Scientist: The antibody covers a patch of loops, helix and strand near the C-terminal end of its target, the histone-like protein H-NS C-terminal domain-containing protein from Acidithiobacillus. What holds it there? These are the sequences.
Target: MSILQELEAAKKAKEAADKRVEELLKQAKEEGLAEIRRIVEDLGLTAKDLLKLVPSEPQKMHRVRKSPAFWYQHPTDPNLVWKGAGPKPAWFKALSEEAQQACKIAAG
Starting antibody: VH: EVQLQQSGGELAKPGASVKMSCKSSGYSFTKSFFHWAKQAAGAGLEWIGYIYPENGNAAYNAAFKGKATLAADKSSSTAYMAAAALTSEDSAVYYCARVYGGRIEYWGQGTTLTVSS VL: DVLMTQAPLTLPVSLGDQASISCRSSQAFVDSEFKKLLEWYLQKPGQSPALLIYKVSNRASGVPDRFSGSGSGTDFTLKISRVEAEDLGVYYCFQSLAFPLTFGGGTKLEIK

Colleague: Mostly greasy and aromatic side chains, with polar contacts around them. Numbering here simply runs along each chain. In VH, Phe33 packs against the target's Gln73, Pro75 and Cys103, His35 and Tyr50 reach Pro75, and Lys65 forms a salt bridge with the target's Glu98. In VL, Leu37 and Phe34 cover the target's Leu80, Ser96 bonds to its His74 and Thr76, and Phe99 packs on its Leu95, Ser96 and Ala99. All of this is computed: the structures are models, and each verdict on binding comes from a score predicted for the interface, not from an experiment.

Scientist: How is predicted binding affected by L37V in VL, in CDR-L1?

Colleague: Negatively, so the parent stays. Leu37 packs on the target's His74, Asp77 and Leu80. The model can't place Val37 reliably, but its smaller side chain probably fills less of that space.

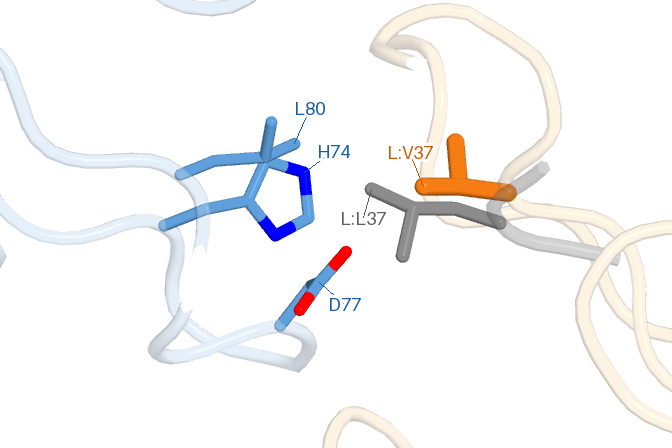
Close-up of L37V in VL, with the old side chain gray, the new one orange and the target's His74, Asp77 and Leu80 blue. In every panel, a dashed line is a polar contact in that particular model; only those that persist from model to model count as bonds in the text.

Scientist: Next, two replacements in VH: F33Y in CDR-H1 and G102S in CDR-H3. Is the pair a predicted upgrade?

Colleague: No, more of a sidegrade, and the parent is kept. Tyr33 still packs on the target's Gln73 and Pro75 and adds hydrogen bonds to Gln73, but loses Cys103. Ser102 packs on the target's Asp77, which Gly102 only grazes. Elsewhere, VH Ala59 and VL Phe99 each lose a contact. The gains and losses may roughly cancel.

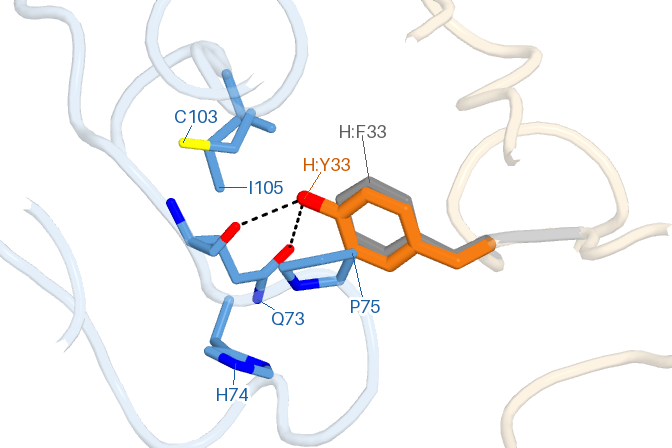
Close-up of F33Y in VH, with the target's Gln73, His74, Pro75, Cys103 and Ile105.

Scientist: Is the F33S mutant, changed only at that same VH position, predicted to bind the target more strongly?

Colleague: No, it appears to bind more weakly, and the parent is unchanged. Phe33 packs on the target's Gln73, Pro75 and Cys103. Serine is small and polar, so it likely can't replace that aromatic packing, though its modelled position isn't trustworthy.

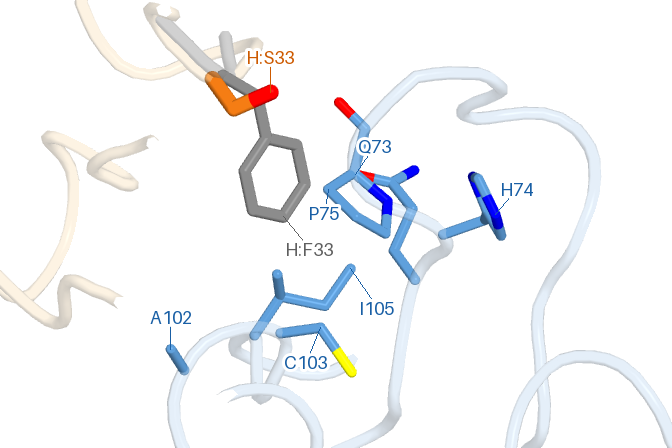
Close-up of F33S in VH, with the target's Gln73, His74, Pro75, Ala102, Cys103 and Ile105.

Scientist: How does Y50L in CDR-H2 of VH, together with F99N in CDR-L3 of VL, affect predicted binding?

Colleague: Negatively, so neither is carried forward. Tyr50 packs on the target's Pro75 and Ala102 and hydrogen-bonds to the backbone of Ala99. Leucine's side chain can't make that bond, which may contribute. Phe99 packs on the target's Leu95, Ser96 and Ala99. Neither new residue is placed dependably, and the pair doesn't show which one matters.

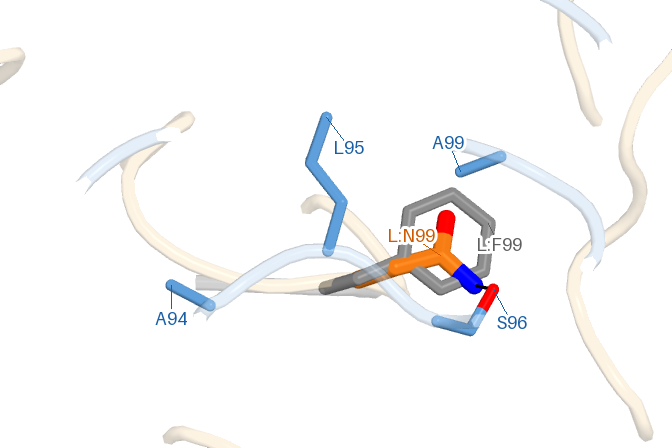
Close-up of F99N in VL, with the target's Ala94, Leu95, Ser96 and Ala99.

Scientist: Is S96G with F99M, both in CDR-L3 of VL, an upgrade by prediction?

Colleague: No, it's a sidegrade; the parent holds. Gly96 keeps its backbone hydrogen bond to the target's His74 but loses the bond and packing at Thr76. Met99 covers the same Leu95, Ser96 and Ala99 as Phe99, without the backbone pairing to Ala94. Methionine is also large and greasy, which probably preserves the packing.

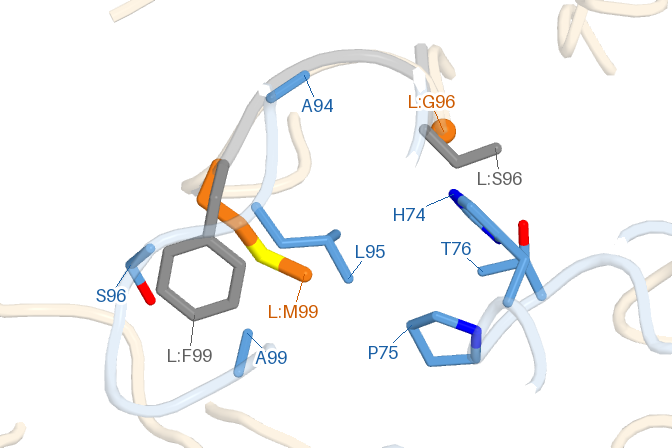
Close-up of S96G and F99M in VL, with the target's His74, Pro75, Thr76, Ala94, Leu95, Ser96 and Ala99.

Scientist: Is the mutant with F34W and L37T, both in CDR-L1 of VL, predicted to bind more strongly?

Colleague: No, more weakly, and the parent remains. Phe34 and Leu37 both pack on the target's Leu80, and Leu37 also touches His74 and Asp77. The model is unsure where either new side chain goes. Threonine is smaller and more polar than leucine, a likely handicap beside Leu80, but tryptophan's share can't be separated.

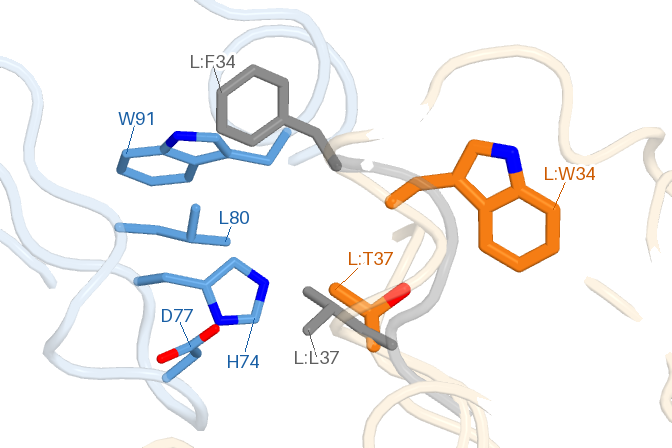
Close-up of F34W and L37T in VL, with the target's His74, Asp77, Leu80 and Trp91.

Scientist: How is predicted binding affected by Y100G in CDR-H3 of VH?

Colleague: Positively, and plainly so: this mutant becomes the new parent. Neither Tyr100 nor Gly100 has a steady contact with the target, so the contacts don't explain the gain.

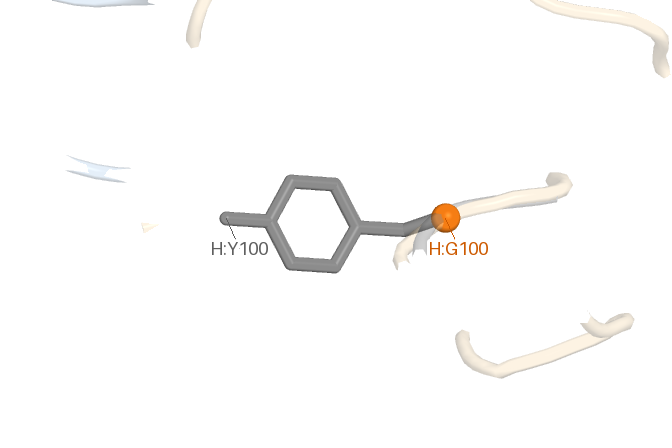
Close-up of Y100G in VH, where no target residue is close enough to be drawn.

Scientist: In VL, is Y54Q in the framework with F99N in CDR-L3 a predicted upgrade on that parent?

Colleague: No, another sidegrade, and it isn't adopted. Position 54 has no steady contact with the target before or after. Asn99 keeps only the target's Ala99, losing Leu95 and Ser96. VL Lys55 also loses its salt bridge with the target's Asp77, but VH Arg103 gains one there, which may compensate.

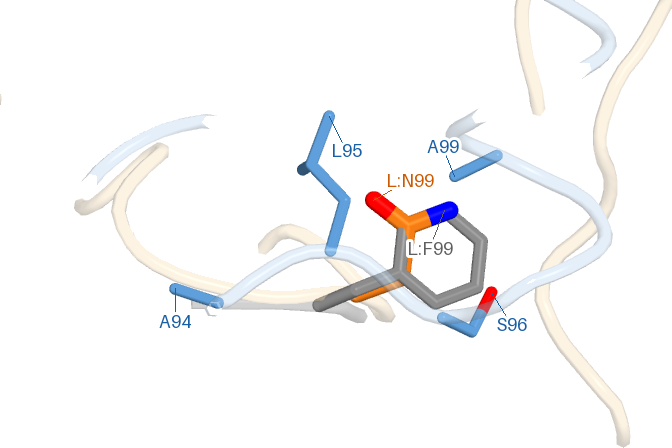
Close-up of F99N in VL, with the target's Ala94, Leu95, Ser96 and Ala99.

Scientist: Is the mutant with F33M in CDR-H1 of VH and F94L in CDR-L3 of VL predicted to bind more strongly?

Colleague: No, it appears weaker, so the parent stays. Met33 packs on the target's Gln73, His74, Pro75 and Pro78, but loses the Cys103 and Ile105 that Phe33 reaches. Leu94 loses a light touch on Thr76. Methionine lacks an aromatic ring, which may matter at position 33, but the two replacements aren't separated.

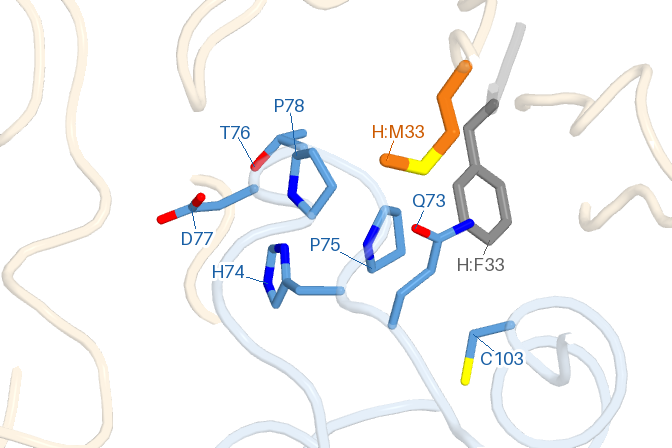
Close-up of F33M in VH, with the target's Gln73, His74, Pro75, Thr76, Asp77, Pro78 and Cys103.

Scientist: How do L37V in CDR-L1 and L97V in CDR-L3, both in VL, affect predicted binding?

Colleague: They don't, really, and the parent is retained. Val37 only grazes the target's His74 and Leu80, where Leu37 packs firmly. Position 97 brushes Ala94 either way. VL Phe34 gains packing on the target's Ala90, which might offset the smaller valine. L37V alone is predicted to weaken the starting antibody, so its cost may depend on the surroundings.

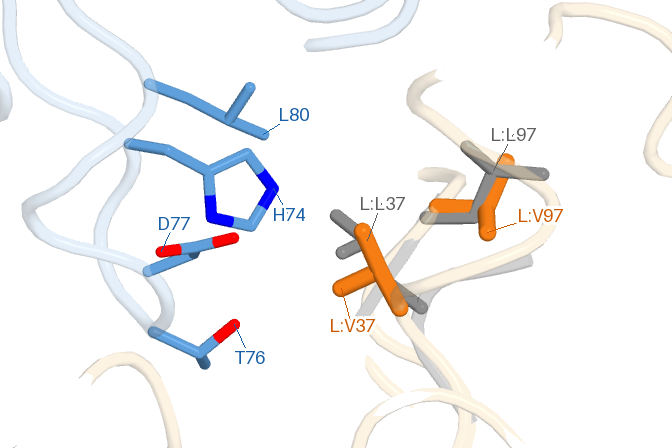
Close-up of L37V and L97V in VL, with the target's His74, Thr76, Asp77 and Leu80.

Scientist: Is G101Q in CDR-H3 of VH with S96K in CDR-L3 of VL an upgrade, by prediction?

Colleague: No, a sidegrade; the parent carries on. Lys96 keeps the hydrogen bond and packing at the target's Thr76, but loses the backbone bond to His74. Gln101 adds a faint touch on Pro78. VL Phe34 and Leu37 lose their packing on Leu80, while VH Tyr60 gains a backbone bond to Glu98. Retaining the polar contact at Thr76 may help limit the damage.

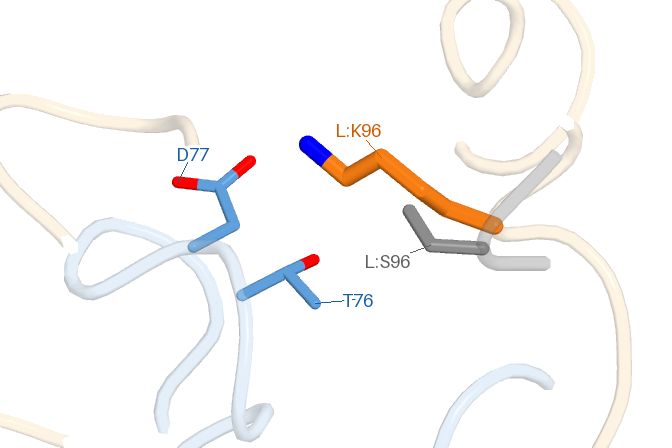
Close-up of S96K in VL, with the target's Thr76 and Asp77.

Scientist: Is the VH mutant with H35F in CDR-H1 and Y52V in CDR-H2 predicted to bind more strongly?

Colleague: No, more weakly, and the parent is untouched. His35 packs on the target's Pro75 and hydrogen-bonds to its backbone; Tyr52 packs on Ile105. Phenylalanine's side chain can't form that bond, a plausible part of the loss. Neither replacement has a settled modelled position, and their effects can't be divided.

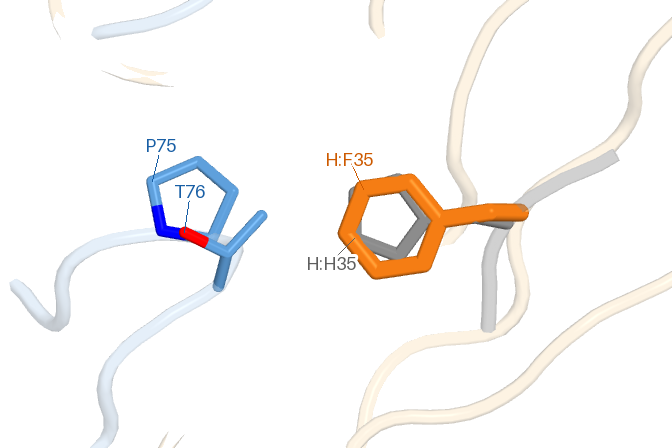
Close-up of H35F in VH, with the target's Pro75 and Thr76.

Scientist: How is predicted binding affected by D31R and F34Y, both in CDR-L1 of VL?

Colleague: Hardly at all, so the parent stands. Arg31 packs on the target's Ala90, which Asp31 only skims. Tyr34 keeps Trp91 and trades Leu80 for Ala90. It also keeps an aromatic ring, which probably suits this greasy spot.

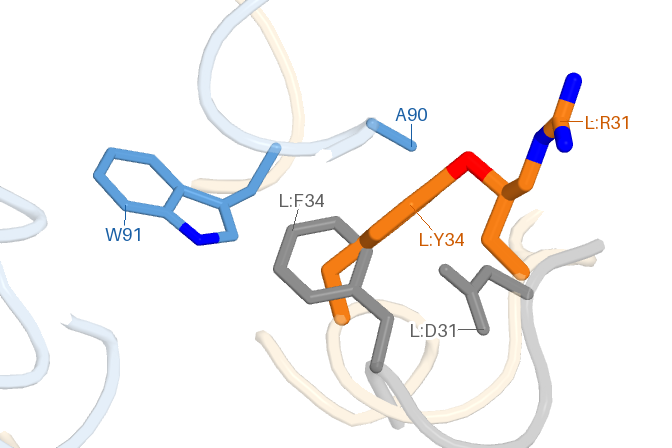
Close-up of D31R and F34Y in VL, with the target's Ala90 and Trp91.

Scientist: Is H35N, alone in CDR-H1 of VH, a predicted upgrade?

Colleague: No, a downgrade, and the parent is kept. His35 both packs on the target's Pro75 and hydrogen-bonds to its backbone. Asparagine is polar but smaller and has no ring, so it may not do both jobs. Its modelled placement is too uncertain to check.

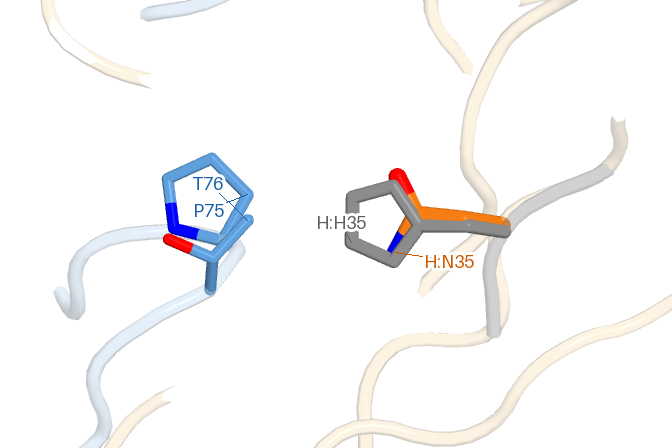
Close-up of H35N in VH, with the target's Pro75 and Thr76.

Scientist: Is the mutant with A59V in CDR-H2 of VH and F99T in CDR-L3 of VL predicted to bind more strongly?

Colleague: No, it appears weaker and isn't taken up. Val59 keeps the target's Glu98 and Ala99 and adds Ala102. Thr99 gains a hydrogen bond to Ser96 but loses the packing on Leu95. That loss alone is a poor explanation, since Asn99 also loses Leu95 in a mutant predicted comparable to this parent. The contacts leave the cause open.

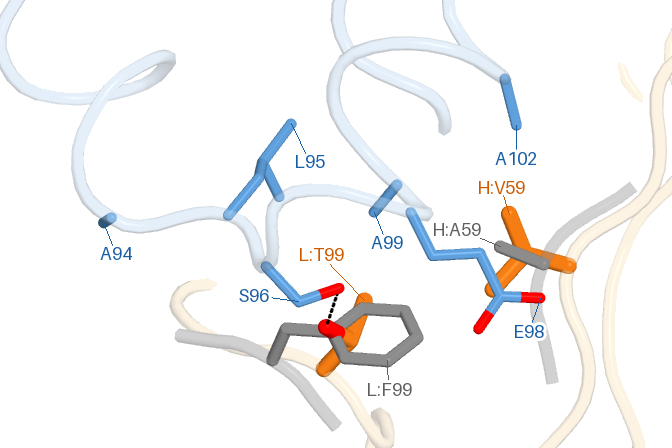
Close-up of A59V in VH and F99T in VL, with the target's Ala94, Leu95, Ser96, Glu98, Ala99 and Ala102.

Scientist: How do G102S in CDR-H3 of VH and S96G in CDR-L3 of VL affect predicted binding?

Colleague: Neither way, really; the parent is still the reference. Ser102 touches the target as lightly as Gly102 does. Gly96 gives up Thr76 but keeps the backbone bond to His74, perhaps the more useful part of that contact.

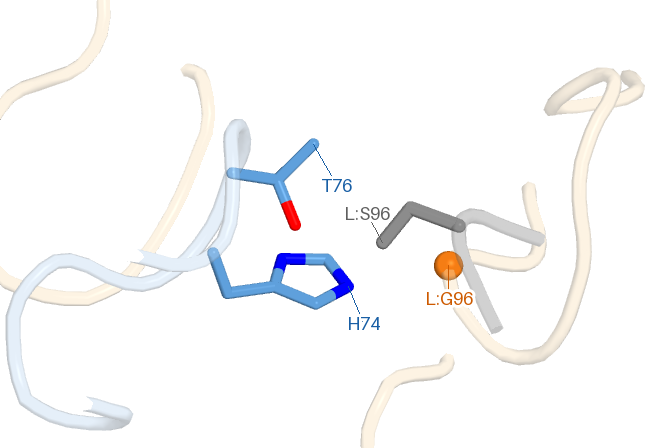
Close-up of S96G in VL, with the target's His74 and Thr76.

Scientist: Is A58E in CDR-H2 of VH with S96L in CDR-L3 of VL an upgrade in the predictions?

Colleague: No, a downgrade, and a large one, so the parent remains. Ala58 lightly touches the target's Glu98 and Ala102. Glu58 would put a negative charge near negative Glu98, a likely source of repulsion. Leu96 can't replace serine's side-chain hydrogen bond to Thr76. Neither is modelled dependably, and the blame can't be split.

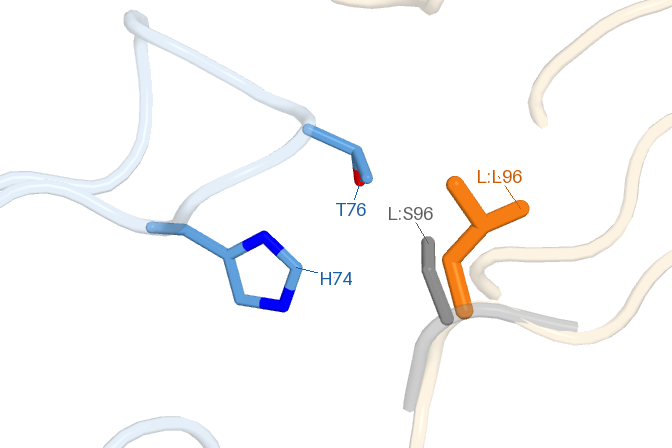
Close-up of S96L in VL, with the target's His74 and Thr76.

Scientist: Is the VL mutant with K36R in CDR-L1 and L101F in CDR-L3 predicted to bind more strongly?

Colleague: Yes, far more strongly, and it becomes the parent. Leu101 barely meets the target's Thr76, whereas Phe101 packs on Pro75, Thr76 and Leu95. That larger aromatic surface is the likelier reason, since position 36 has no steady contact before or after. Still, the two aren't tested apart.

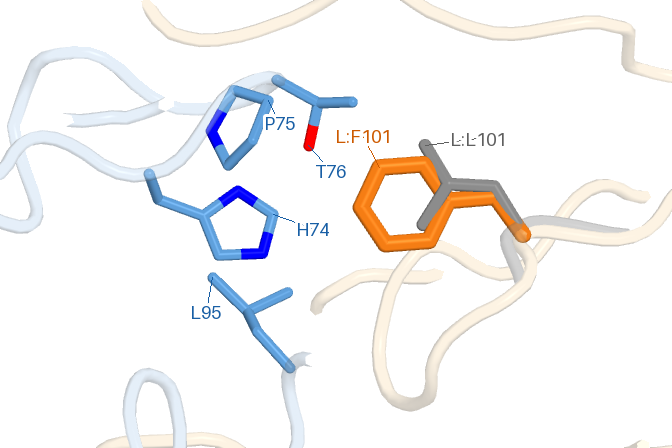
Close-up of L101F in VL, with the target's His74, Pro75, Thr76 and Leu95.

Scientist: Which design comes out best overall, and what does it carry?

Colleague: This last parent, with Y100G in VH and K36R and L101F in VL. It is predicted to bind far more strongly than the starting antibody, though the model is only moderately confident in its interface.
Final antibody: VH: EVQLQQSGGELAKPGASVKMSCKSSGYSFTKSFFHWAKQAAGAGLEWIGYIYPENGNAAYNAAFKGKATLAADKSSSTAYMAAAALTSEDSAVYYCARVGGGRIEYWGQGTTLTVSS VL: DVLMTQAPLTLPVSLGDQASISCRSSQAFVDSEFKRLLEWYLQKPGQSPALLIYKVSNRASGVPDRFSGSGSGTDFTLKISRVEAEDLGVYYCFQSLAFPFTFGGGTKLEIK

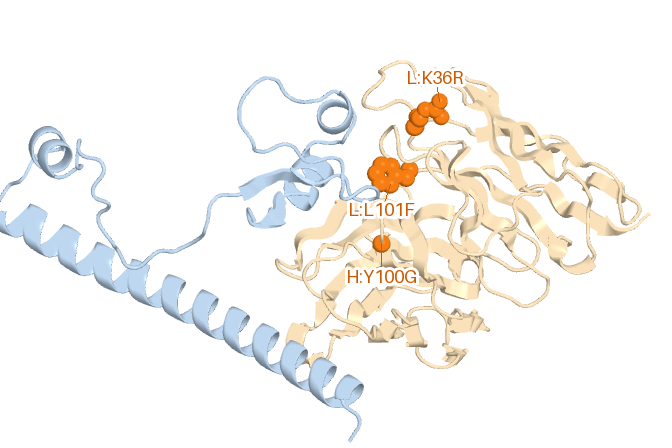
The whole final complex, with the target pale blue, the binder pale orange, and the side chains that differ from the start shown as orange spheres.

Scientist: So what does this target want from a binder?

Colleague: The predictions favor aromatic packing around the target's Pro75, with polar contacts alongside. At VH 33 they favor an aromatic: Phe or Tyr holds up, Ser alone weakens binding, and Met does so in a pair. VH His35 looks hard to replace, since Asn alone fails and Phe fails alongside Y52V. VH Tyr50 and Tyr52 look worth keeping, but each is tested only in a pair.

In VL, Phe101 is the most promising addition, with the caveat that K36R comes with it. Position 34 accepts Phe or Tyr, while Trp appears only in a weaker pair. Leu37 is the safer choice, although Val is tolerated in one pair. Position 96 tolerates Ser, Gly or Lys in the pairs tried; Leu appears only in the much weaker one. Phe99 packs well, but Met and Asn can each pass in some company, so it isn't strictly required.

As for what to avoid, the predictions speak against a small polar residue at VH 33 and, more tentatively, added negative charge near the target's Glu98, where VH Lys65 already supplies a matching positive one. And VH 100 favors Gly over Tyr for reasons the contacts don't reveal, a reminder that a residue can matter to the prediction without touching the target.